Mutating a nanobody against a bacterial nucleotidyl transferase domain

The target is a bacterial polymerase nucleotidyl transferase domain-containing protein, possibly just one domain of it. Nothing here is measured at the bench: structures and effects on binding alike are a model's predictions.

Target sequence: MMQLSFRILLMTMRPSVALHARRYAVLAATQRFGVSNPRVFGSVLRGTDTEGSDLDLLVDAKPGTTLFDLGGLKDELEEALGITVDVLTPADLPAKFRAAVLAEARAI

Starting nanobody (VHH): EVQLVESGGGLVQPGRSLTLSCAASGFYSSSSIDGWYRQAPGKQRELVAAIFPGYPLYADSVKGRFTISRDNAKNSIYLQMNSLRPEDTALYYCARGVVRNGEIIKTYWGQGTQVTVSS

Residues are numbered sequentially along each chain, not by an antibody scheme. The starting design meets the target with all three binding loops. In CDR2, F52 lies against the hydrophobic target residues F41, L93, P94, F97 and V101, and the G54 backbone hydrogen-bonds to target R46. Binder Y55 rests on target R46, F97, A100 and V101 and hydrogen-bonds to E104, while binder L57 touches F97. In CDR1, S30 meets target D86, and I33 meets target P94 and F97. In CDR3, V99 leans on target P94, and G102 forms backbone-to-backbone hydrogen bonds with target A91 and A95. Each mutation is made in the binder and judged against the baseline, the best design so far.

Y55E, in CDR2, scores below the starting design. Tyrosine lays its ring against target R46, F97, A100 and V101 and hydrogen-bonds to E104. The model cannot place the glutamate mutant reliably, so its contacts are unknown. Losing the ring and bringing a negative charge near target E104 are both plausible costs. The tyrosine stays.

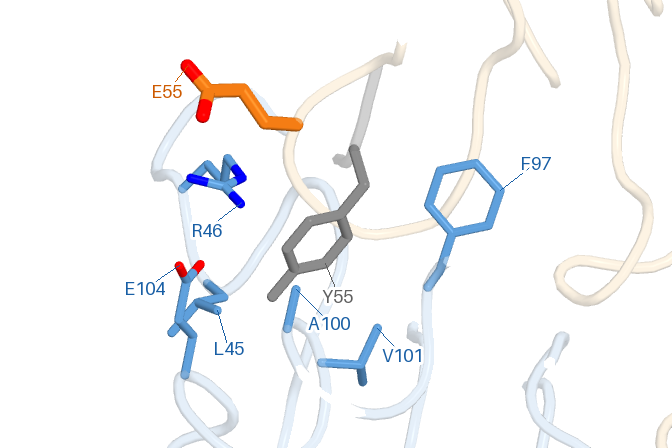
Y55E laid onto the starting pose, with the old side chain gray, the new one orange, and target L45, R46, F97, A100, V101 and E104 blue. Only one of the repeated predictions is pictured each time, with dashes for its possible hydrogen bonds; a bond that most other predictions lack is treated as absent in the text.

I33L, in CDR1, scores about level with the baseline. Leucine keeps the contact with target F97 but gives up P94. Nearby, binder S30 gains hydrogen bonds to target D56 and D86, and binder S31 reaches target L88. These gains may offset the loss, and the mutation is not carried forward.

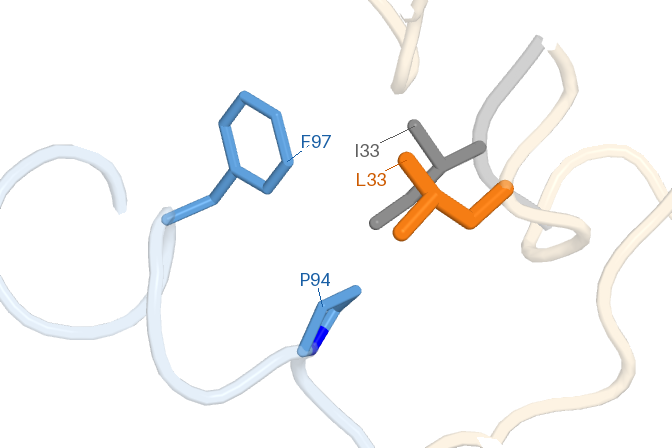
I33L beside target P94 and F97.

G97A, in the binder's CDR3, is expected neither to help nor to hurt. Neither residue makes a lasting contact with the target, so the added methyl group probably has nothing to contribute to the interface. The baseline is still the starting design.

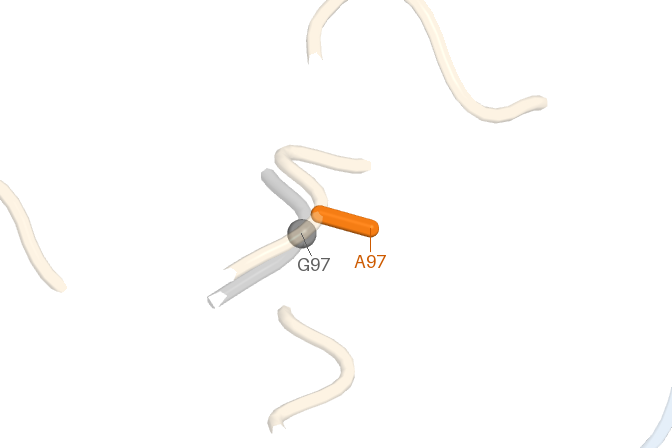
G97A, with no target residue close enough to be drawn.

G54V, in CDR2, is expected to enhance affinity. Glycine offers only a backbone hydrogen bond to target R46. Valine keeps it and adds side-chain contact with target G42, S43 and R46, which suggests that it fills unused space. Other contacts shift too: binder S30 moves from target D86 to D54, and Y55 replaces F52 against target F41. G54V becomes the baseline.

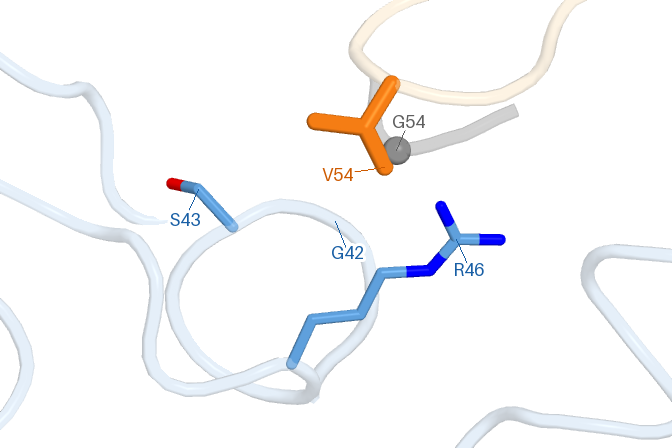
G54V with target G42, S43 and R46.

V54S is less likely to bind than the valine baseline, by the model. No dependable pose emerges for this mutant, so there are no new contacts to compare. Serine is smaller and more polar, and presumably cannot reproduce the fit of valine against target G42, S43 and R46. Valine is retained.

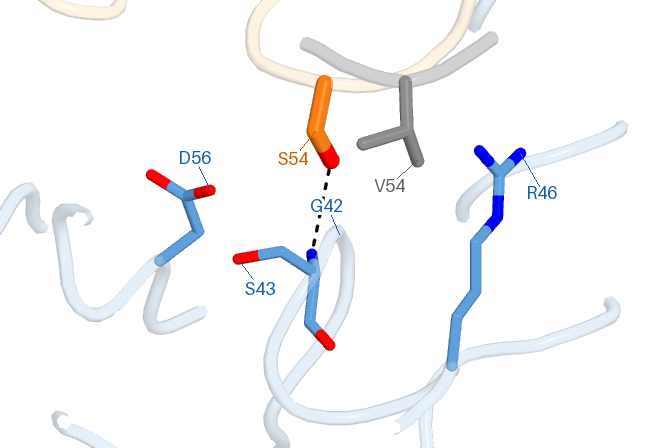
V54S with target G42, S43, R46 and D56.

P53R, also in CDR2, outperforms the baseline in silico by a wide margin. Proline only grazes target F41 and D56, whereas arginine forms salt bridges with target D56 and D86 and lies against D86. Pairing a long, positively charged side chain with these acidic residues likely explains the gain, which comes even though binder S30 and S31 lose contact with target D54 and L88, respectively. The baseline is now P53R/G54V.

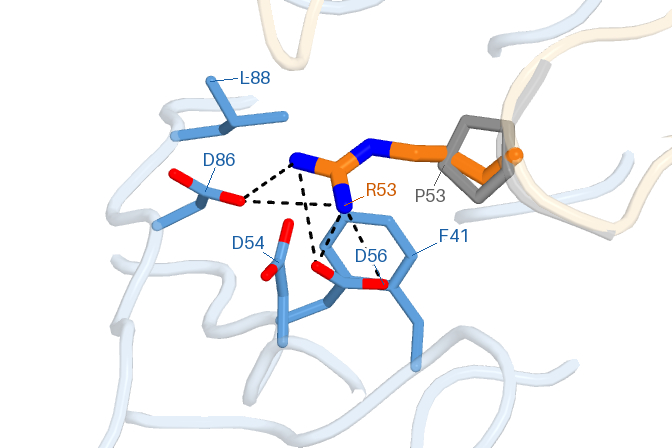
P53R among target F41, D54, D56, D86 and L88.

P56T leaves predicted binding essentially unchanged. Proline and threonine alike only brush target F97, so this CDR2 position appears too peripheral for the exchange to matter. The baseline keeps its proline.

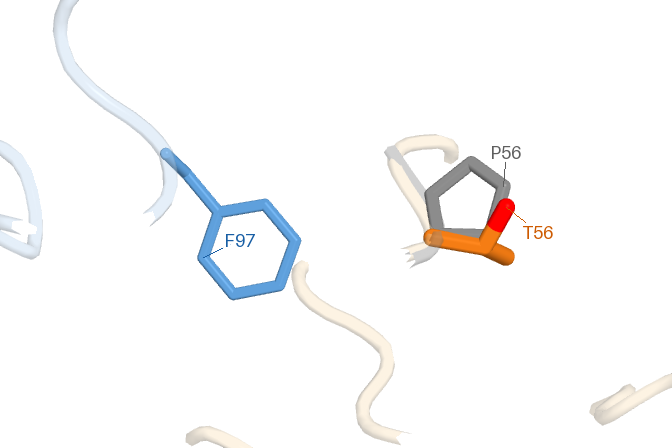
P56T next to target F97.

N101L, in CDR3, performs on a par with the baseline in silico. Leucine, like asparagine, makes only glancing contact with target A91 and D92, and its extra hydrophobic surface seems to find no partner. Binder R53 picks up a contact with target L88, to no evident benefit. The mutation is set aside.

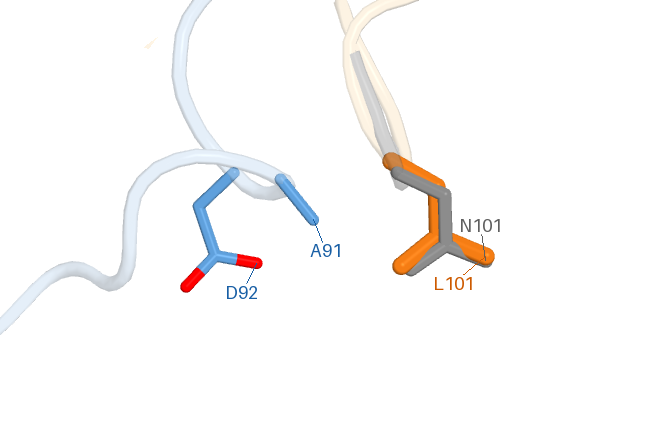
N101L near target A91 and D92.

V54G, which restores the starting residue, is expected to reduce affinity. The side-chain contacts with target G42, S43 and R46 go, as does the backbone hydrogen bond, leaving glycine scarcely in reach of R46. Binder R53 gains contact with target F41 without making up the difference. Valine thus appears useful with or without the neighboring arginine, and it stays.

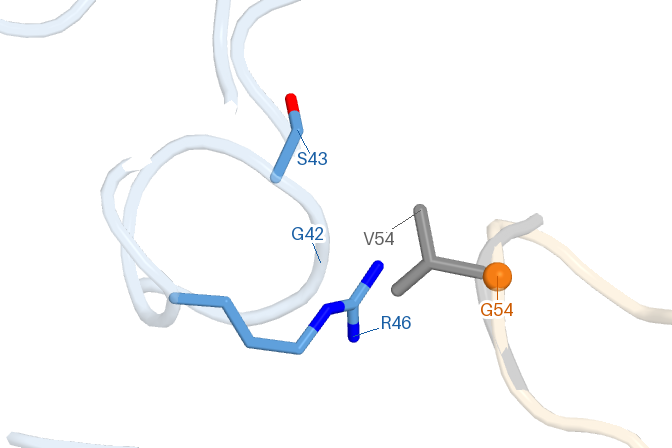
V54G beside target G42, S43 and R46.

F52A scores far below the baseline. The phenylalanine ring in CDR2 spans target L93, P94, F97 and V101, and of these alanine reaches only F97. The likely cost is that much of a hydrophobic patch is left uncovered. Binder R53 again touches target F41, and the mutant is dropped.

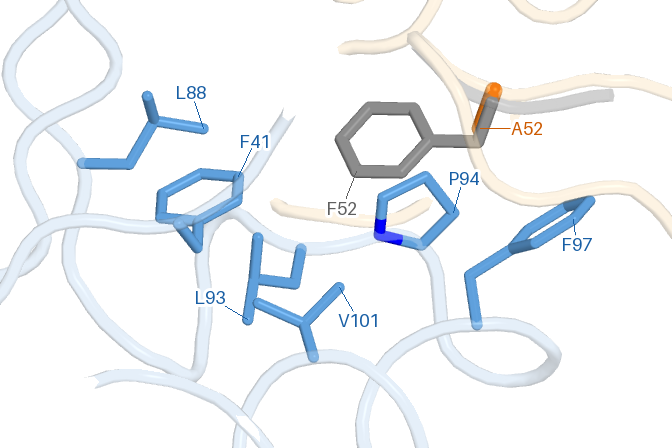
F52A among target F41, L88, L93, P94, F97 and V101.

V54Y is expected to hurt badly. Tyrosine keeps the backbone hydrogen bond to target R46 and still touches G42 and S43, but it loses valine's side-chain contact with R46. That change looks modest for so large a drop, and the ring may simply be too bulky for the site. With glycine and serine also behind valine, the position seems to suit a compact nonpolar side chain. The baseline stands.

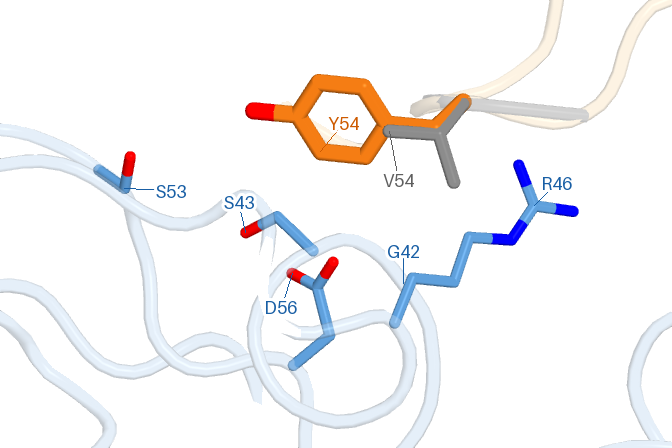
V54Y with target G42, S43, R46, S53 and D56.

Y55P makes the design much less likely to bind, by the model. In the current baseline, tyrosine contacts target F41, G42, R46, F97, V101 and E104, and hydrogen-bonds to E104 and the G42 backbone. The mutant's pose is too uncertain to read. Proline has neither an aromatic ring nor a hydroxyl, and its constrained backbone could also distort CDR2. It is not kept.

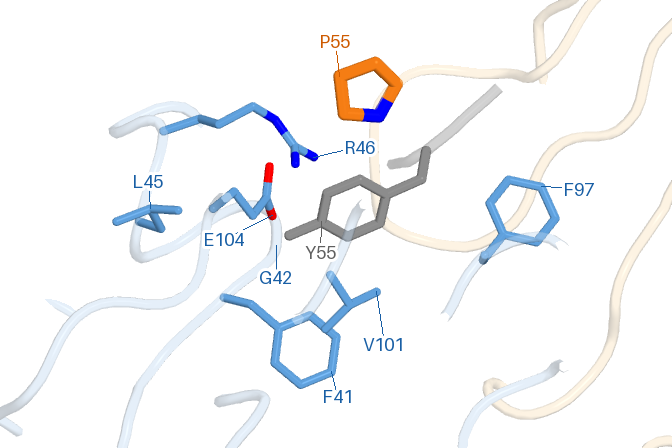
Y55P with target F41, G42, L45, R46, F97, V101 and E104.

Y55W underperforms heavily in silico. Tryptophan preserves much of the packing and a hydrogen bond to target E104, but loses the contact with R46 and the hydrogen bond to the G42 backbone. An aromatic ring alone is apparently not enough. Together with the glutamate and proline results, this points to tyrosine's particular size and hydroxyl placement. The baseline remains P53R/G54V.

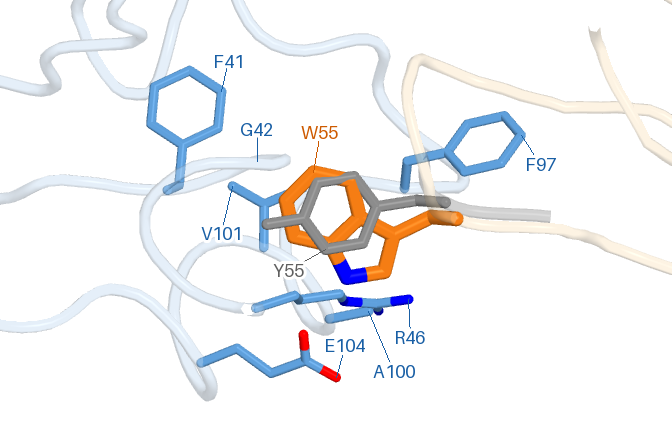
Y55W with target F41, G42, R46, F97, A100, V101 and E104.

I33Y scores above the baseline. Tyrosine touches the same target residues as isoleucine, P94 and F97. Elsewhere, binder S31 gains a hydrogen bond to the backbone of target D92, and binder Y55 lets go of F97. Aromatic rings often stack well on proline and phenylalanine, which might give tyrosine an advantage that leucine lacks, though the new hydrogen bond could also contribute. The baseline becomes I33Y/P53R/G54V.

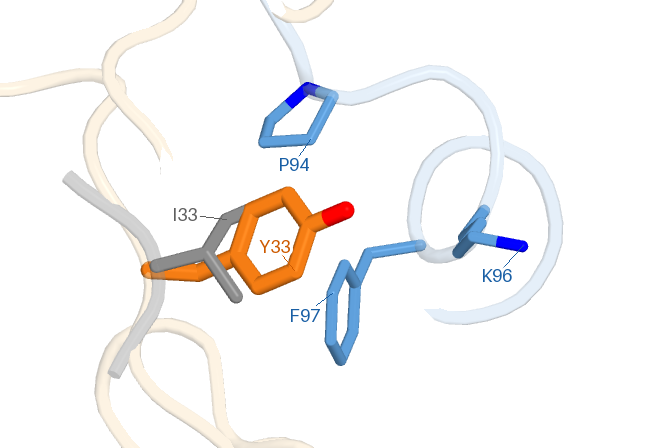
I33Y beside target P94, K96 and F97.

L57D, in CDR2, is expected to reduce affinity sharply. Leucine lies against target K96 and F97, and aspartate still touches both while adding a salt bridge to K96. Among other shifts, binder S31 loses its hydrogen bond to target D92, and binder F52 loses contact with target V101. Replacing a nonpolar group with a charge beside F97 probably costs more than the salt bridge returns. Leucine stays.

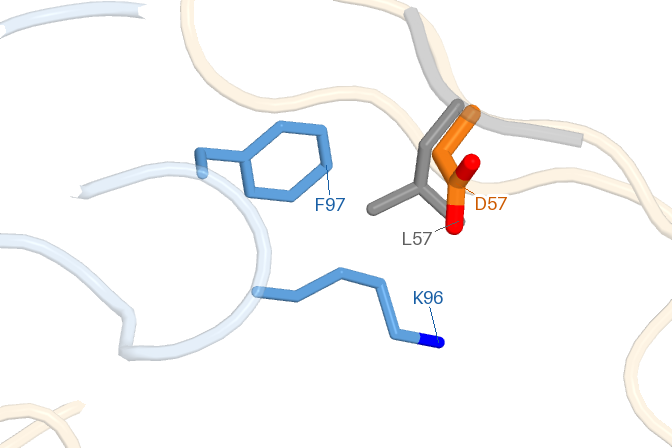
L57D next to target K96 and F97.

G102K, in CDR3, falls far short of the baseline in silico. Glycine hydrogen-bonds, backbone to backbone, with target A91 and A95. Lysine keeps the A91 bond and adds contact with target A91 and R98, but the A95 bond is gone. A side chain here may prevent the close approach or backbone shape that glycine allows, so the mutation is left out.

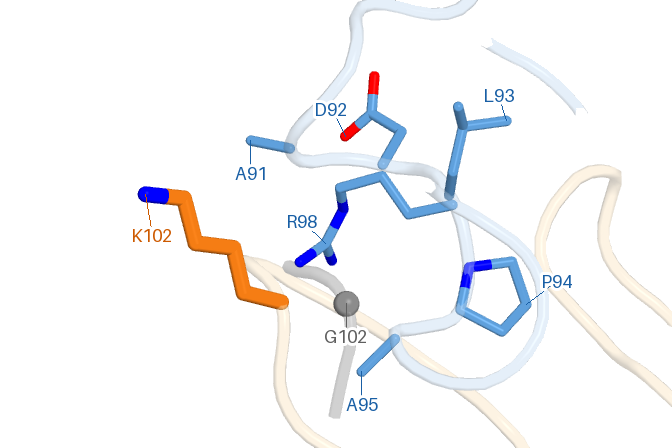
G102K with target A91, D92, L93, P94, A95 and R98.

G102R is also far less likely to bind, by the model. Arginine rests against target A91 and keeps that backbone hydrogen bond, but again loses the one to A95. New contacts from binder L47 to target K96 and from binder A50 to target F97 do not rescue it. The shared loss suggests that the backbone pairing matters, although lysine and arginine are both long and positive, so size and charge cannot be separated. Glycine is retained.

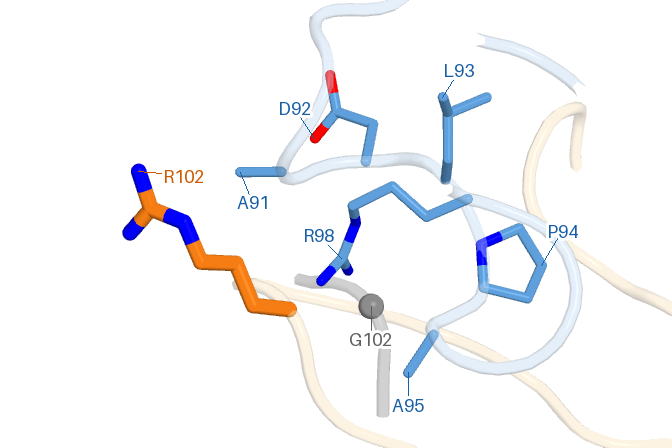
G102R with target A91, D92, L93, P94, A95 and R98.

The best design overall is I33Y/P53R/G54V. It scores far above the starting nanobody, and the model is confident in its predicted interface.

Final sequence: EVQLVESGGGLVQPGRSLTLSCAASGFYSSSSYDGWYRQAPGKQRELVAAIFRVYPLYADSVKGRFTISRDNAKNSIYLQMNSLRPEDTALYYCARGVVRNGEIIKTYWGQGTQVTVSS

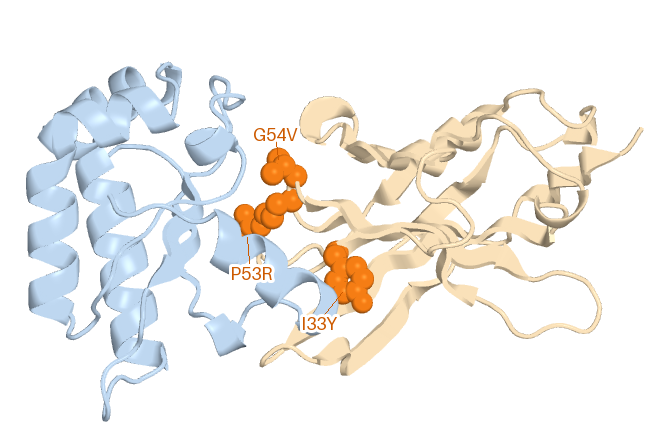
The whole final complex, with the target pale blue, the binder pale orange, and the side chains of I33Y/P53R/G54V as orange spheres.

Against this target, the predictions favor an interface carried mainly by CDR2. They favor phenylalanine at binder position 52 to cover target L93, P94, F97 and V101, and arginine at 53 to pair with target D56 and D86, the largest single gain seen. Position 54 does best with compact, nonpolar valine against target G42, S43 and R46, position 55 with tyrosine hydrogen-bonding to target G42 and E104, and position 57 with leucine beside target K96 and F97. Outside CDR2, they favor tyrosine at 33 over target P94 and F97, and glycine at 102 for backbone pairing with target A91 and A95. Binder S30, S31 and V99 also make contact, but their preferences are untested.

The predictions argue against removing the ring at binder position 52, placing glycine, serine or tyrosine at 54, exchanging Y55 even for tryptophan, putting a negative charge at 57, or adding a long basic side chain at 102. The mutations tried at binder positions 56, 97 and 101, which have little or no contact with the target, make no appreciable predicted difference.